Target, a DUF2087 domain-containing protein from Ignavibacteriota (possibly one domain of it): MHDPSIPFELRRLLDTDGRIEYYPKKKKHLRPFIWRYLHSKIEEAVEYSESELNAIIRTWIAYDDYVTLRRDLFDHAYIDRAIDGSKYWKIAKSDSVL

Starting binder, an 81-residue minibinder: SNYSEEEKREIKRKARELTARLREALENGASEDLKEEIESSLGILAWILSHPVQDNIDYQFIFEVIENVLKKYEAEAAANQ

Co-folded model of the target and the binder:
Amino acid sequence: MHDPSIPFELRRLLDTDGRIEYYPKKKKHLRPFIWRYLHSKIEEAVEYSESELNAIIRTWIAYDDYVTLRRDLFDHAYIDRAIDGSKYWKIAKSDSVL
Amino acid sequence: SNYSEEEKREIKRKARELTARLREALENGASEDLKEEIESSLGILAWILSHPVQDNIDYQFIFEVIENVLKKYEAEAAANQ
Repeated sequence: MHDPSIPFELRRLLDTDGRIEYYPKKKKHLRPFIWRYLHSKIEEAVEYSESELNAIIRTWIAYDDYVTLRRDLFDHAYIDRAIDGSKYWKIAKSDSVL
Repeated sequence: SNYSEEEKREIKRKARELTARLREALENGASEDLKEEIESSLGILAWILSHPVQDNIDYQFIFEVIENVLKKYEAEAAANQ
């Protein structure tokens, strides 16, 4: 166990390397913690191609389906994109750790 | 964040309030899917109540997440009237 200073339910979202272990399907109320965590790994004021953003997301998940997480980040205003999908960037939010 | 003693007391008060409201939702017949979110939220609150307030935790964000679970319950309960 690496960080006993947070609730067990939240700690289980991350593996020992700090990657997101799974994306909750039933306990969807936990997803905002994942969004905020992933958001903290994206650099402010940088424009990314879709492939660059995908690579950031894939760095921080321990499972395969990055597409659902990317869509949720967009739908919940953690990231934005150009209409043609050529560029993505993070929307500024309060800093936080999981 | 460095929490003041007043803020620490409010964090504990809010955690107890949300605990009571979530327990009431269970007693009043929340749906099976919502019960899982409620029980998970109760576990988080029990942890908060059993530990000193820590500067590295954003309690307001946790409480907002849990408030949204309660809003789902209230909408569900209103729809069943």

The target's site combines nonpolar P7, P32 and F33 with acidic E9, a basic stretch from K26 to K28, H29 and R36. The starting binder, which is the first lead, meets it with helix 2, helix 3 and the loop between them. Every structure and every effect on binding described here comes from computation, not experiment.

Could replacing the binder's I with L at position 57, D with M at 58 and F with Q at 61 weaken the interaction? Yes, it is predicted to weaken greatly. In the current lead, D58 forms a salt bridge with target R36, F61 rests against target P32, F33 and R36, and I57 only grazes the target. The variant has no reliable pose, plausibly because the charge pair and the ring disappear together.

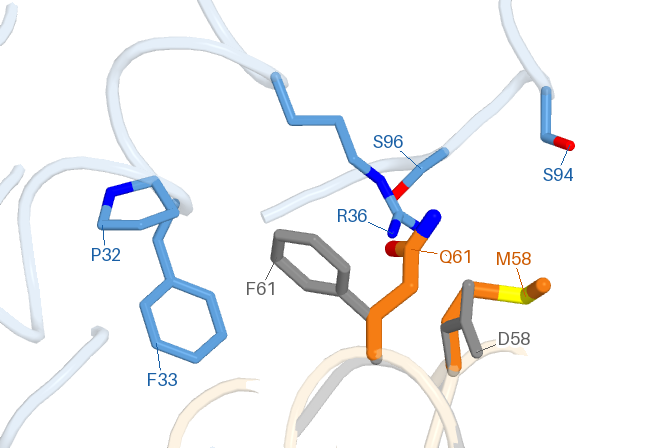
F to Q at 61 and D to M at 58, overlaid on the earlier pose, with old side chains gray, new ones orange and target residues, including P32, F33 and R36, blue. Throughout, dashed lines are the polar contacts of just the one model drawn; a bond that most other predictions lack is treated as absent in the text.

Does E to N at position 64 leave binding unchanged? Yes, predicted binding is about the same. Neither side chain holds a contact with the target from this helix 3 position, and the current lead keeps E64.

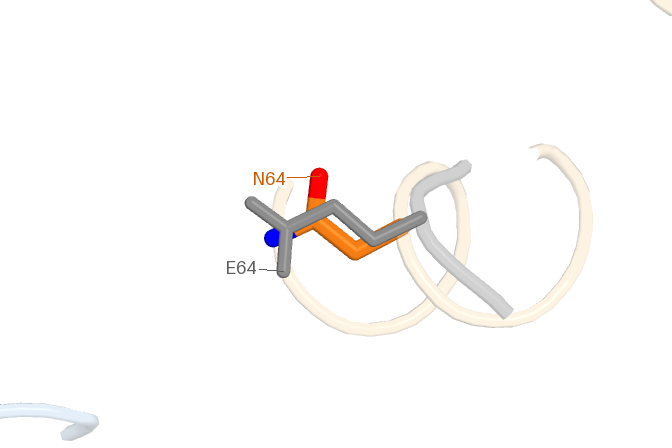
E to N at 64, with no target residue close enough to draw.

If we make S to A at position 41, D to E at 58 and F to N at 61, do we lose affinity? Yes, predicted affinity falls steeply, and no dependable pose emerges. Binder S41 only brushes target H29, and glutamate preserves the charge at 58, so the missing ring is the likeliest cause, though it is not tested alone.

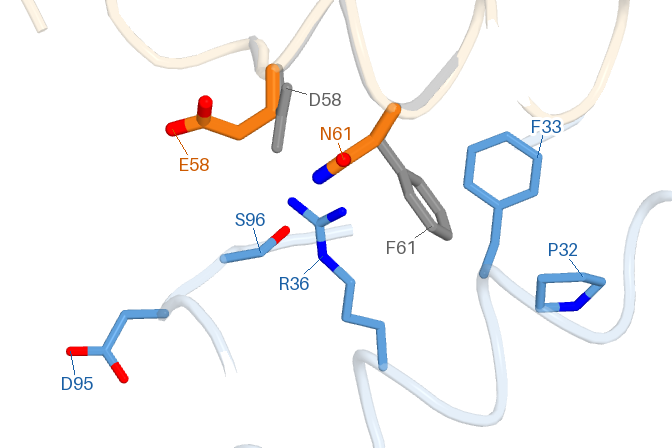
F to N at 61 and D to E at 58, overlaid on the earlier pose by target P32, F33 and R36.

Would I to M at position 57 with F to A at 61 hurt the binder's grip? Yes, modelled binding is far weaker, and the binder cannot be placed with confidence. Alanine is too small to cover target P32 and F33 as the ring does, and keeping binder D58 does not rescue the design.

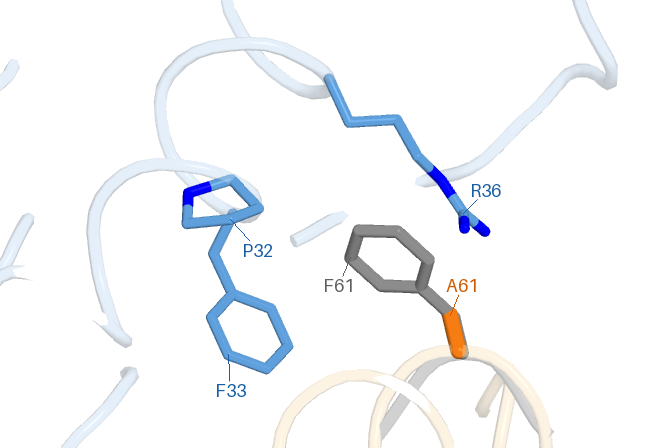
F to A at 61, overlaid on the earlier pose by target P32, F33 and R36.

How is binding affected by E to S at position 37? Very negatively, in the prediction. On helix 2, E37 hydrogen-bonds to the backbone of target K28 and H29. Serine still touches and hydrogen-bonds to H29, and binder E36 gains contact with target K26, but the shorter side chain probably cannot reach those backbone groups.

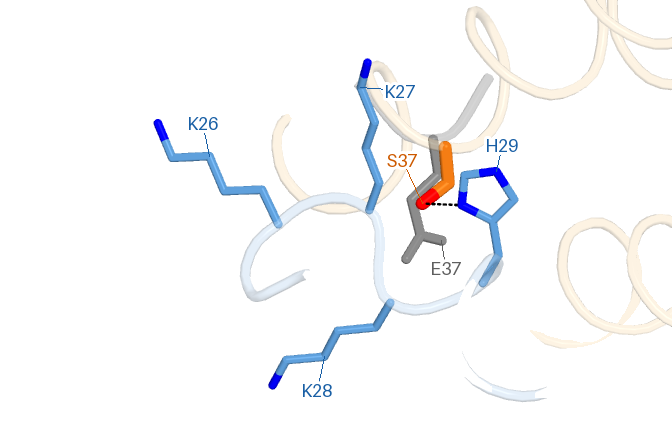
E to S at 37, beside target K26, K27, K28 and H29.

What is the net effect of E to F at position 37? A large loss in predicted binding, with no trustworthy pose. The bulky ring cannot make glutamate's hydrogen bonds, which suggests that this lead needs both reach and polarity here.

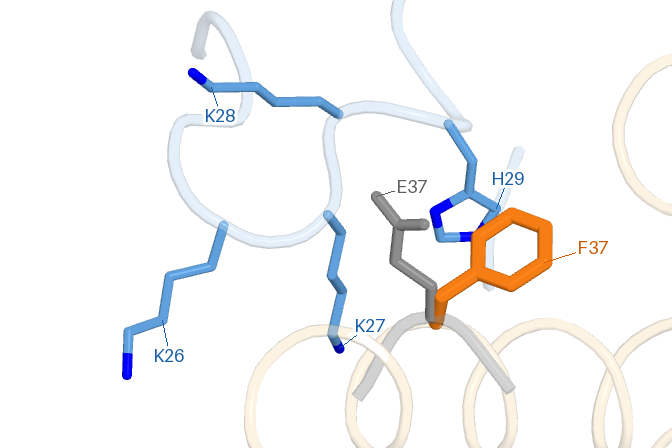
E to F at 37, overlaid on the earlier pose by target K26 through H29.

Could K to E at position 72 weaken the interaction? Unlikely; it is predicted to strengthen it, and E72 joins the current lead. Neither residue at this helix 3 position steadily touches the target, so contacts do not explain the gain. Longer-range attraction to the basic site is one possibility.

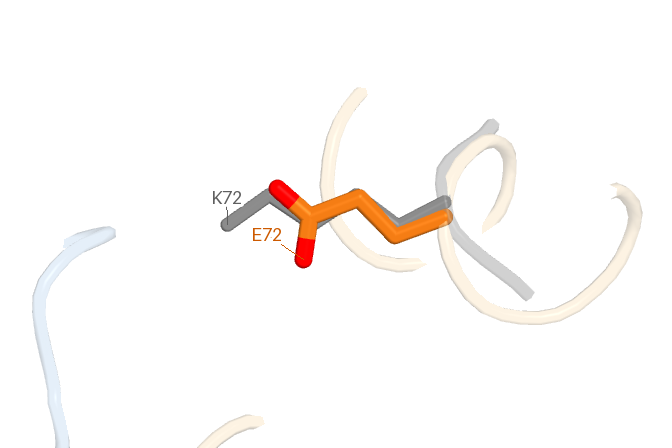
K to E at 72, with no target residue within drawing range.

Do D to A at position 33, Q to H at 54 and F to W at 61 leave binding unchanged? No, computed binding drops sharply, and the pose becomes uncertain. The binder's loop residues D33 and Q54 only skim target K26 and S5, respectively. Tryptophan may be too large for the space F61 occupies, though the three effects cannot be separated.

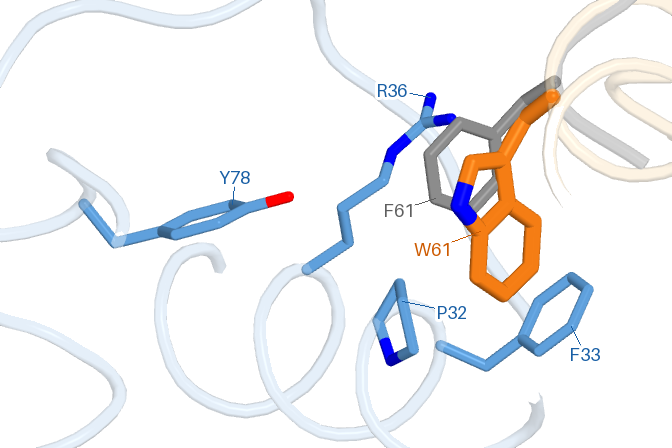
F to W at 61, overlaid on the earlier pose by target P32, F33, R36 and Y78.

If we make Q to L at position 54, do we lose affinity? No, predicted affinity is roughly kept. Leucine settles against target S5 and binder I57 against target I6, while binder I44 loses target L10. These changes may cancel out, and the current lead keeps Q54.

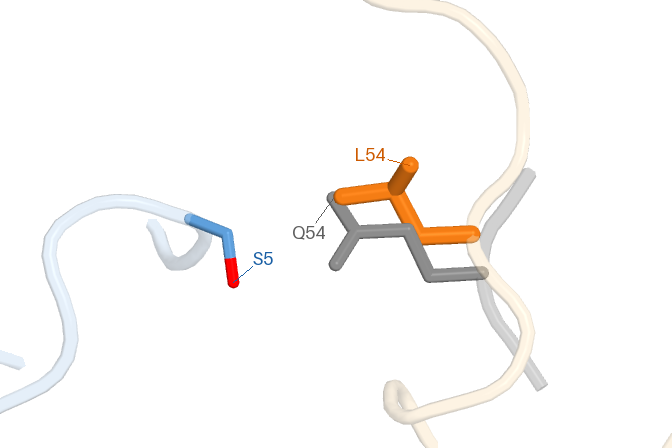
Q to L at 54, beside target S5.

Would G to R at position 43, D to E at 55 and I to M at 62 hurt the binder's grip? No, the modelled grip improves, and all three are carried forward. Where glycine made no lasting contact, R43 forms a salt bridge with target E9, despite lying near the positive target K27. Flexible M62 keeps isoleucine's contact with target F33 and also reaches P7, while position 55 has no steady partner before or after. Binder S40 adds a hydrogen bond to target E9. No single replacement can take the credit.

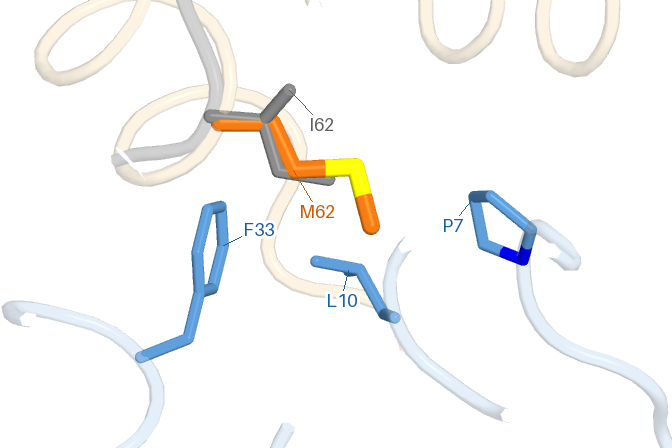
I to M at 62, beside target P7, L10 and F33.

How is binding affected by Q to L at position 54 with V to T at 69? Positively, in the prediction, and both enter the current lead. The binder shifts: position 54 moves from grazing target S5 to grazing F33 and R36, and T69 gives up valine's contact with target H29. Binder E37 loses its bonds to the target backbone, while E36 gains salt bridges with target K26 and K27. Since L54 alone made little difference in an earlier lead, T69 or the combination may favor the new pose.

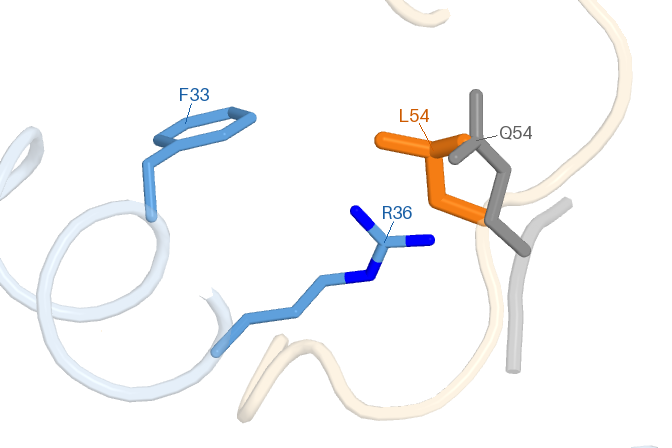
Q to L at 54 by target F33 and R36, with the old binder overlaid on the new pose.

What is the net effect of D to E at position 33, I to Q at 44 and M to G at 62? A heavy loss in computed binding, with no settled pose. In the current lead, D33 makes a backbone hydrogen bond with target K26, I44 nestles among target P7, L10, H29, L30 and F33, and M62 meets target H29 and F33. A polar amide at 44 and no side chain at 62 probably undo this largely nonpolar core.

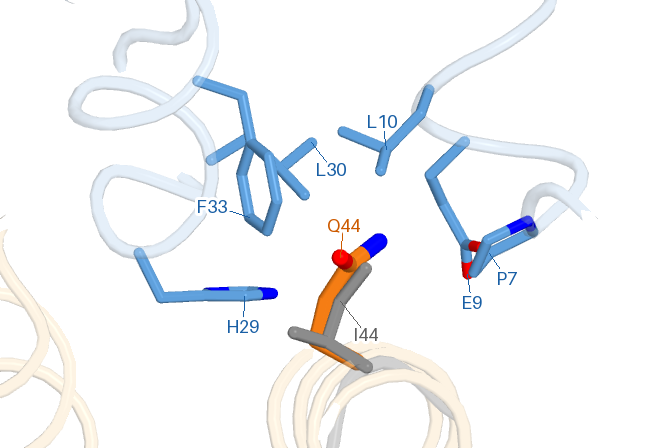
I to Q at 44, overlaid on the earlier pose by target P7, L10, H29, L30 and F33.

Could M to I at position 62 weaken the interaction? Yes, this reversal is predicted to weaken it. Isoleucine keeps target F33 but trades H29 for P32, and binder E36 loses its salt bridge with target K26. The longer, unbranched methionine seems to fit this pose better.

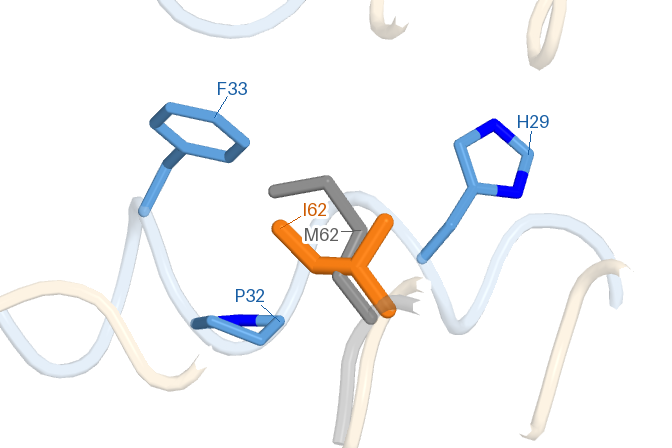
M to I at 62, beside target H29, P32 and F33.

Do E to R at position 36, S to A at 40 and I to L at 57 leave binding unchanged? No, predicted binding goes far down, and the pose moves. Arginine loses the salt bridges with target K26 and K27, which probably repel it. Alanine forfeits serine's hydrogen bonds to target E9 and H29. Leucine barely reaches target R36, whereas I57 lies against P32, F33 and R36.

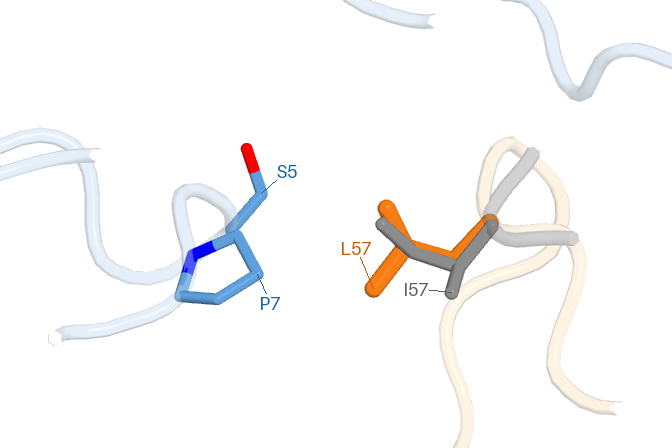
I to L at 57 by target S5 and P7, with the old binder overlaid on the new pose.

If we make R to Q at position 43 and I to F at 57, do we lose affinity? Yes, expected affinity falls a long way. Neutral glutamine cannot keep the salt bridge with target E9, and position 57 moves from the patch around target F33 to S5, I6 and P7. The repositioned binder regains the D58 bridge to target R36 but loses both E36 bridges, apparently a poor exchange.

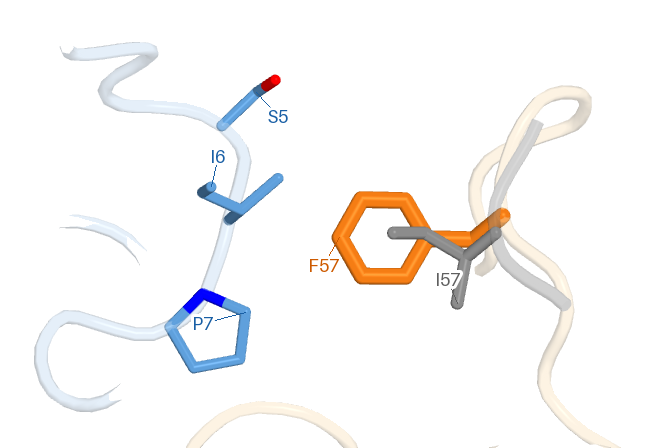
I to F at 57 by target S5, I6 and P7, with the old binder overlaid on the new pose.

Would S to E at position 1 hurt the binder's grip? Yes, modelled binding weakens greatly. The terminal serine only brushes target S94 and D95, and glutamate only S96, so local contacts do not explain it. Farther away, binder E36 loses its bridge to target K26, and I44 loses target L10 and H29.

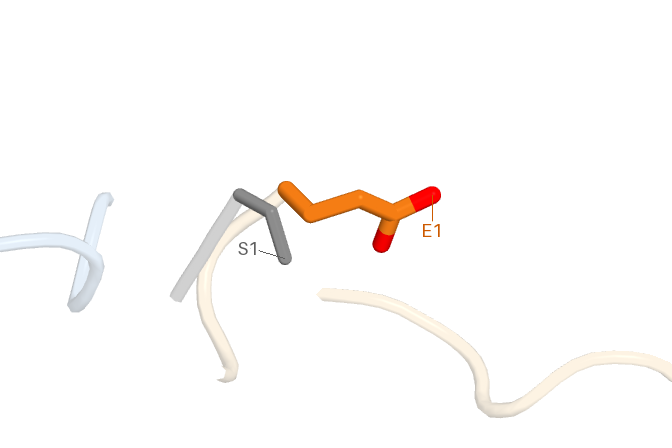
S to E at 1, with the old binder overlaid on the new pose and no target residue near enough to draw.

How is binding affected by E to Y at position 36 with S to A at 40? Very negatively, as computed. Both new residues touch target K27, and tyrosine hydrogen-bonds to it. That probably cannot repay the lost salt bridges with target K26 and K27 and the lost hydrogen bonds to E9 and H29.

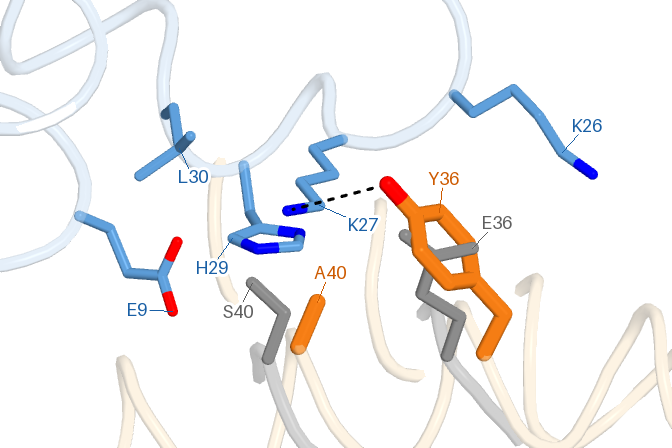
S to A at 40 and E to Y at 36, beside target E9, K26, K27 and H29.

What is the net effect of I to Q at position 57? A large loss in predicted binding. Glutamine touches the same target residues, P32, F33 and R36, but its amide likely suits this mostly nonpolar patch poorly. Next door, binder D58 also loses contact with target W35.

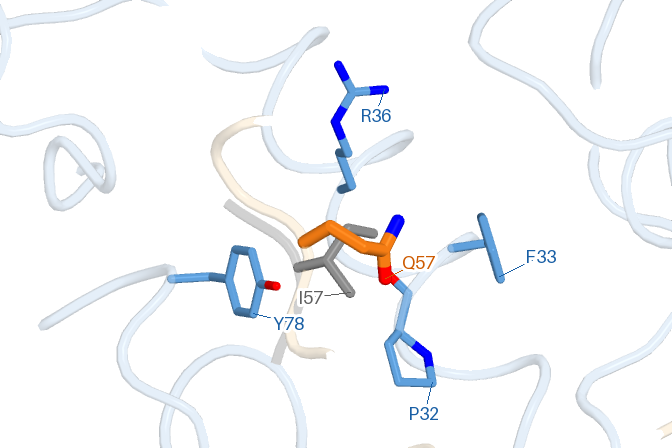
I to Q at 57, beside target P32, F33, R36 and Y78.

Could S to F at position 40, D to N at 58 and I to Q at 66 weaken the interaction? Yes, severe weakening is predicted, with no reliable pose. A ring at 40 may crowd the space where serine bonds to target E9 and H29. The other replacements may contribute, since D58 touches target W35 and hydrogen-bonds with H76 and Y78, while I66 grazes target H29.

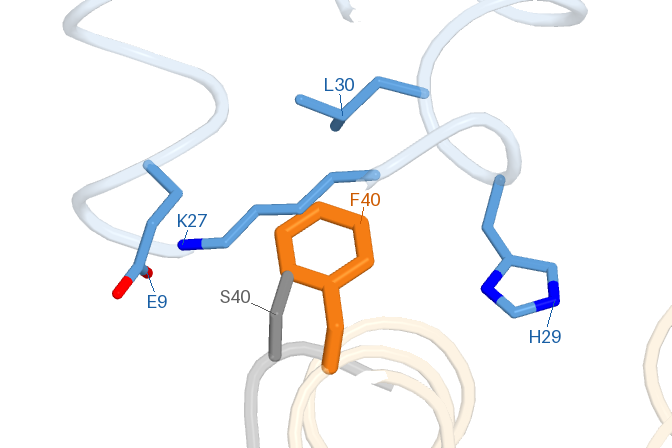
S to F at 40, overlaid on the earlier pose by target E9, K27, H29 and L30.

The best design overall carries G to R at position 43, Q to L at 54, D to E at 55, I to M at 62, V to T at 69 and K to E at 72. Its interface is confidently modelled, and it is predicted to bind far better than the start.

Final sequence: SNYSEEEKREIKRKARELTARLREALENGASEDLKEEIESSLRILAWILSHPVLENIDYQFMFEVIENTLKEYEAEAAANQ

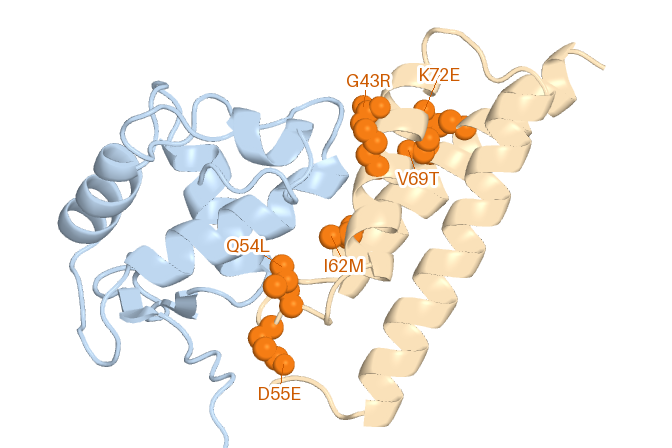
The final complex, with the target pale blue, the binder pale orange and side chains that differ from the start as orange spheres.

The predictions favor a binder with a nonpolar center: I44 among target P7, L10, L30 and F33, I57 over target P32 and F33, and methionine rather than isoleucine at 62. They also favor keeping F61, which ends up against target P32, W35 and H76, although it is never replaced alone. Around that center, designs with several replacements point to an acidic residue at 36 for target K26 and K27, a small hydrogen-bonding residue at 40 for target E9 and H29, and arginine at 43 for target E9. Glutamate at 72 and the pairing of L54 with T69 help in the models despite little direct contact.

The predictions argue against polar or tiny side chains in the center, extra bulk at 40 or 61, positive charge facing the target's lysines, and glutamate at position 1. In the starting pose, they also disfavor giving up the hydrogen bonds between binder E37 and the target's backbone.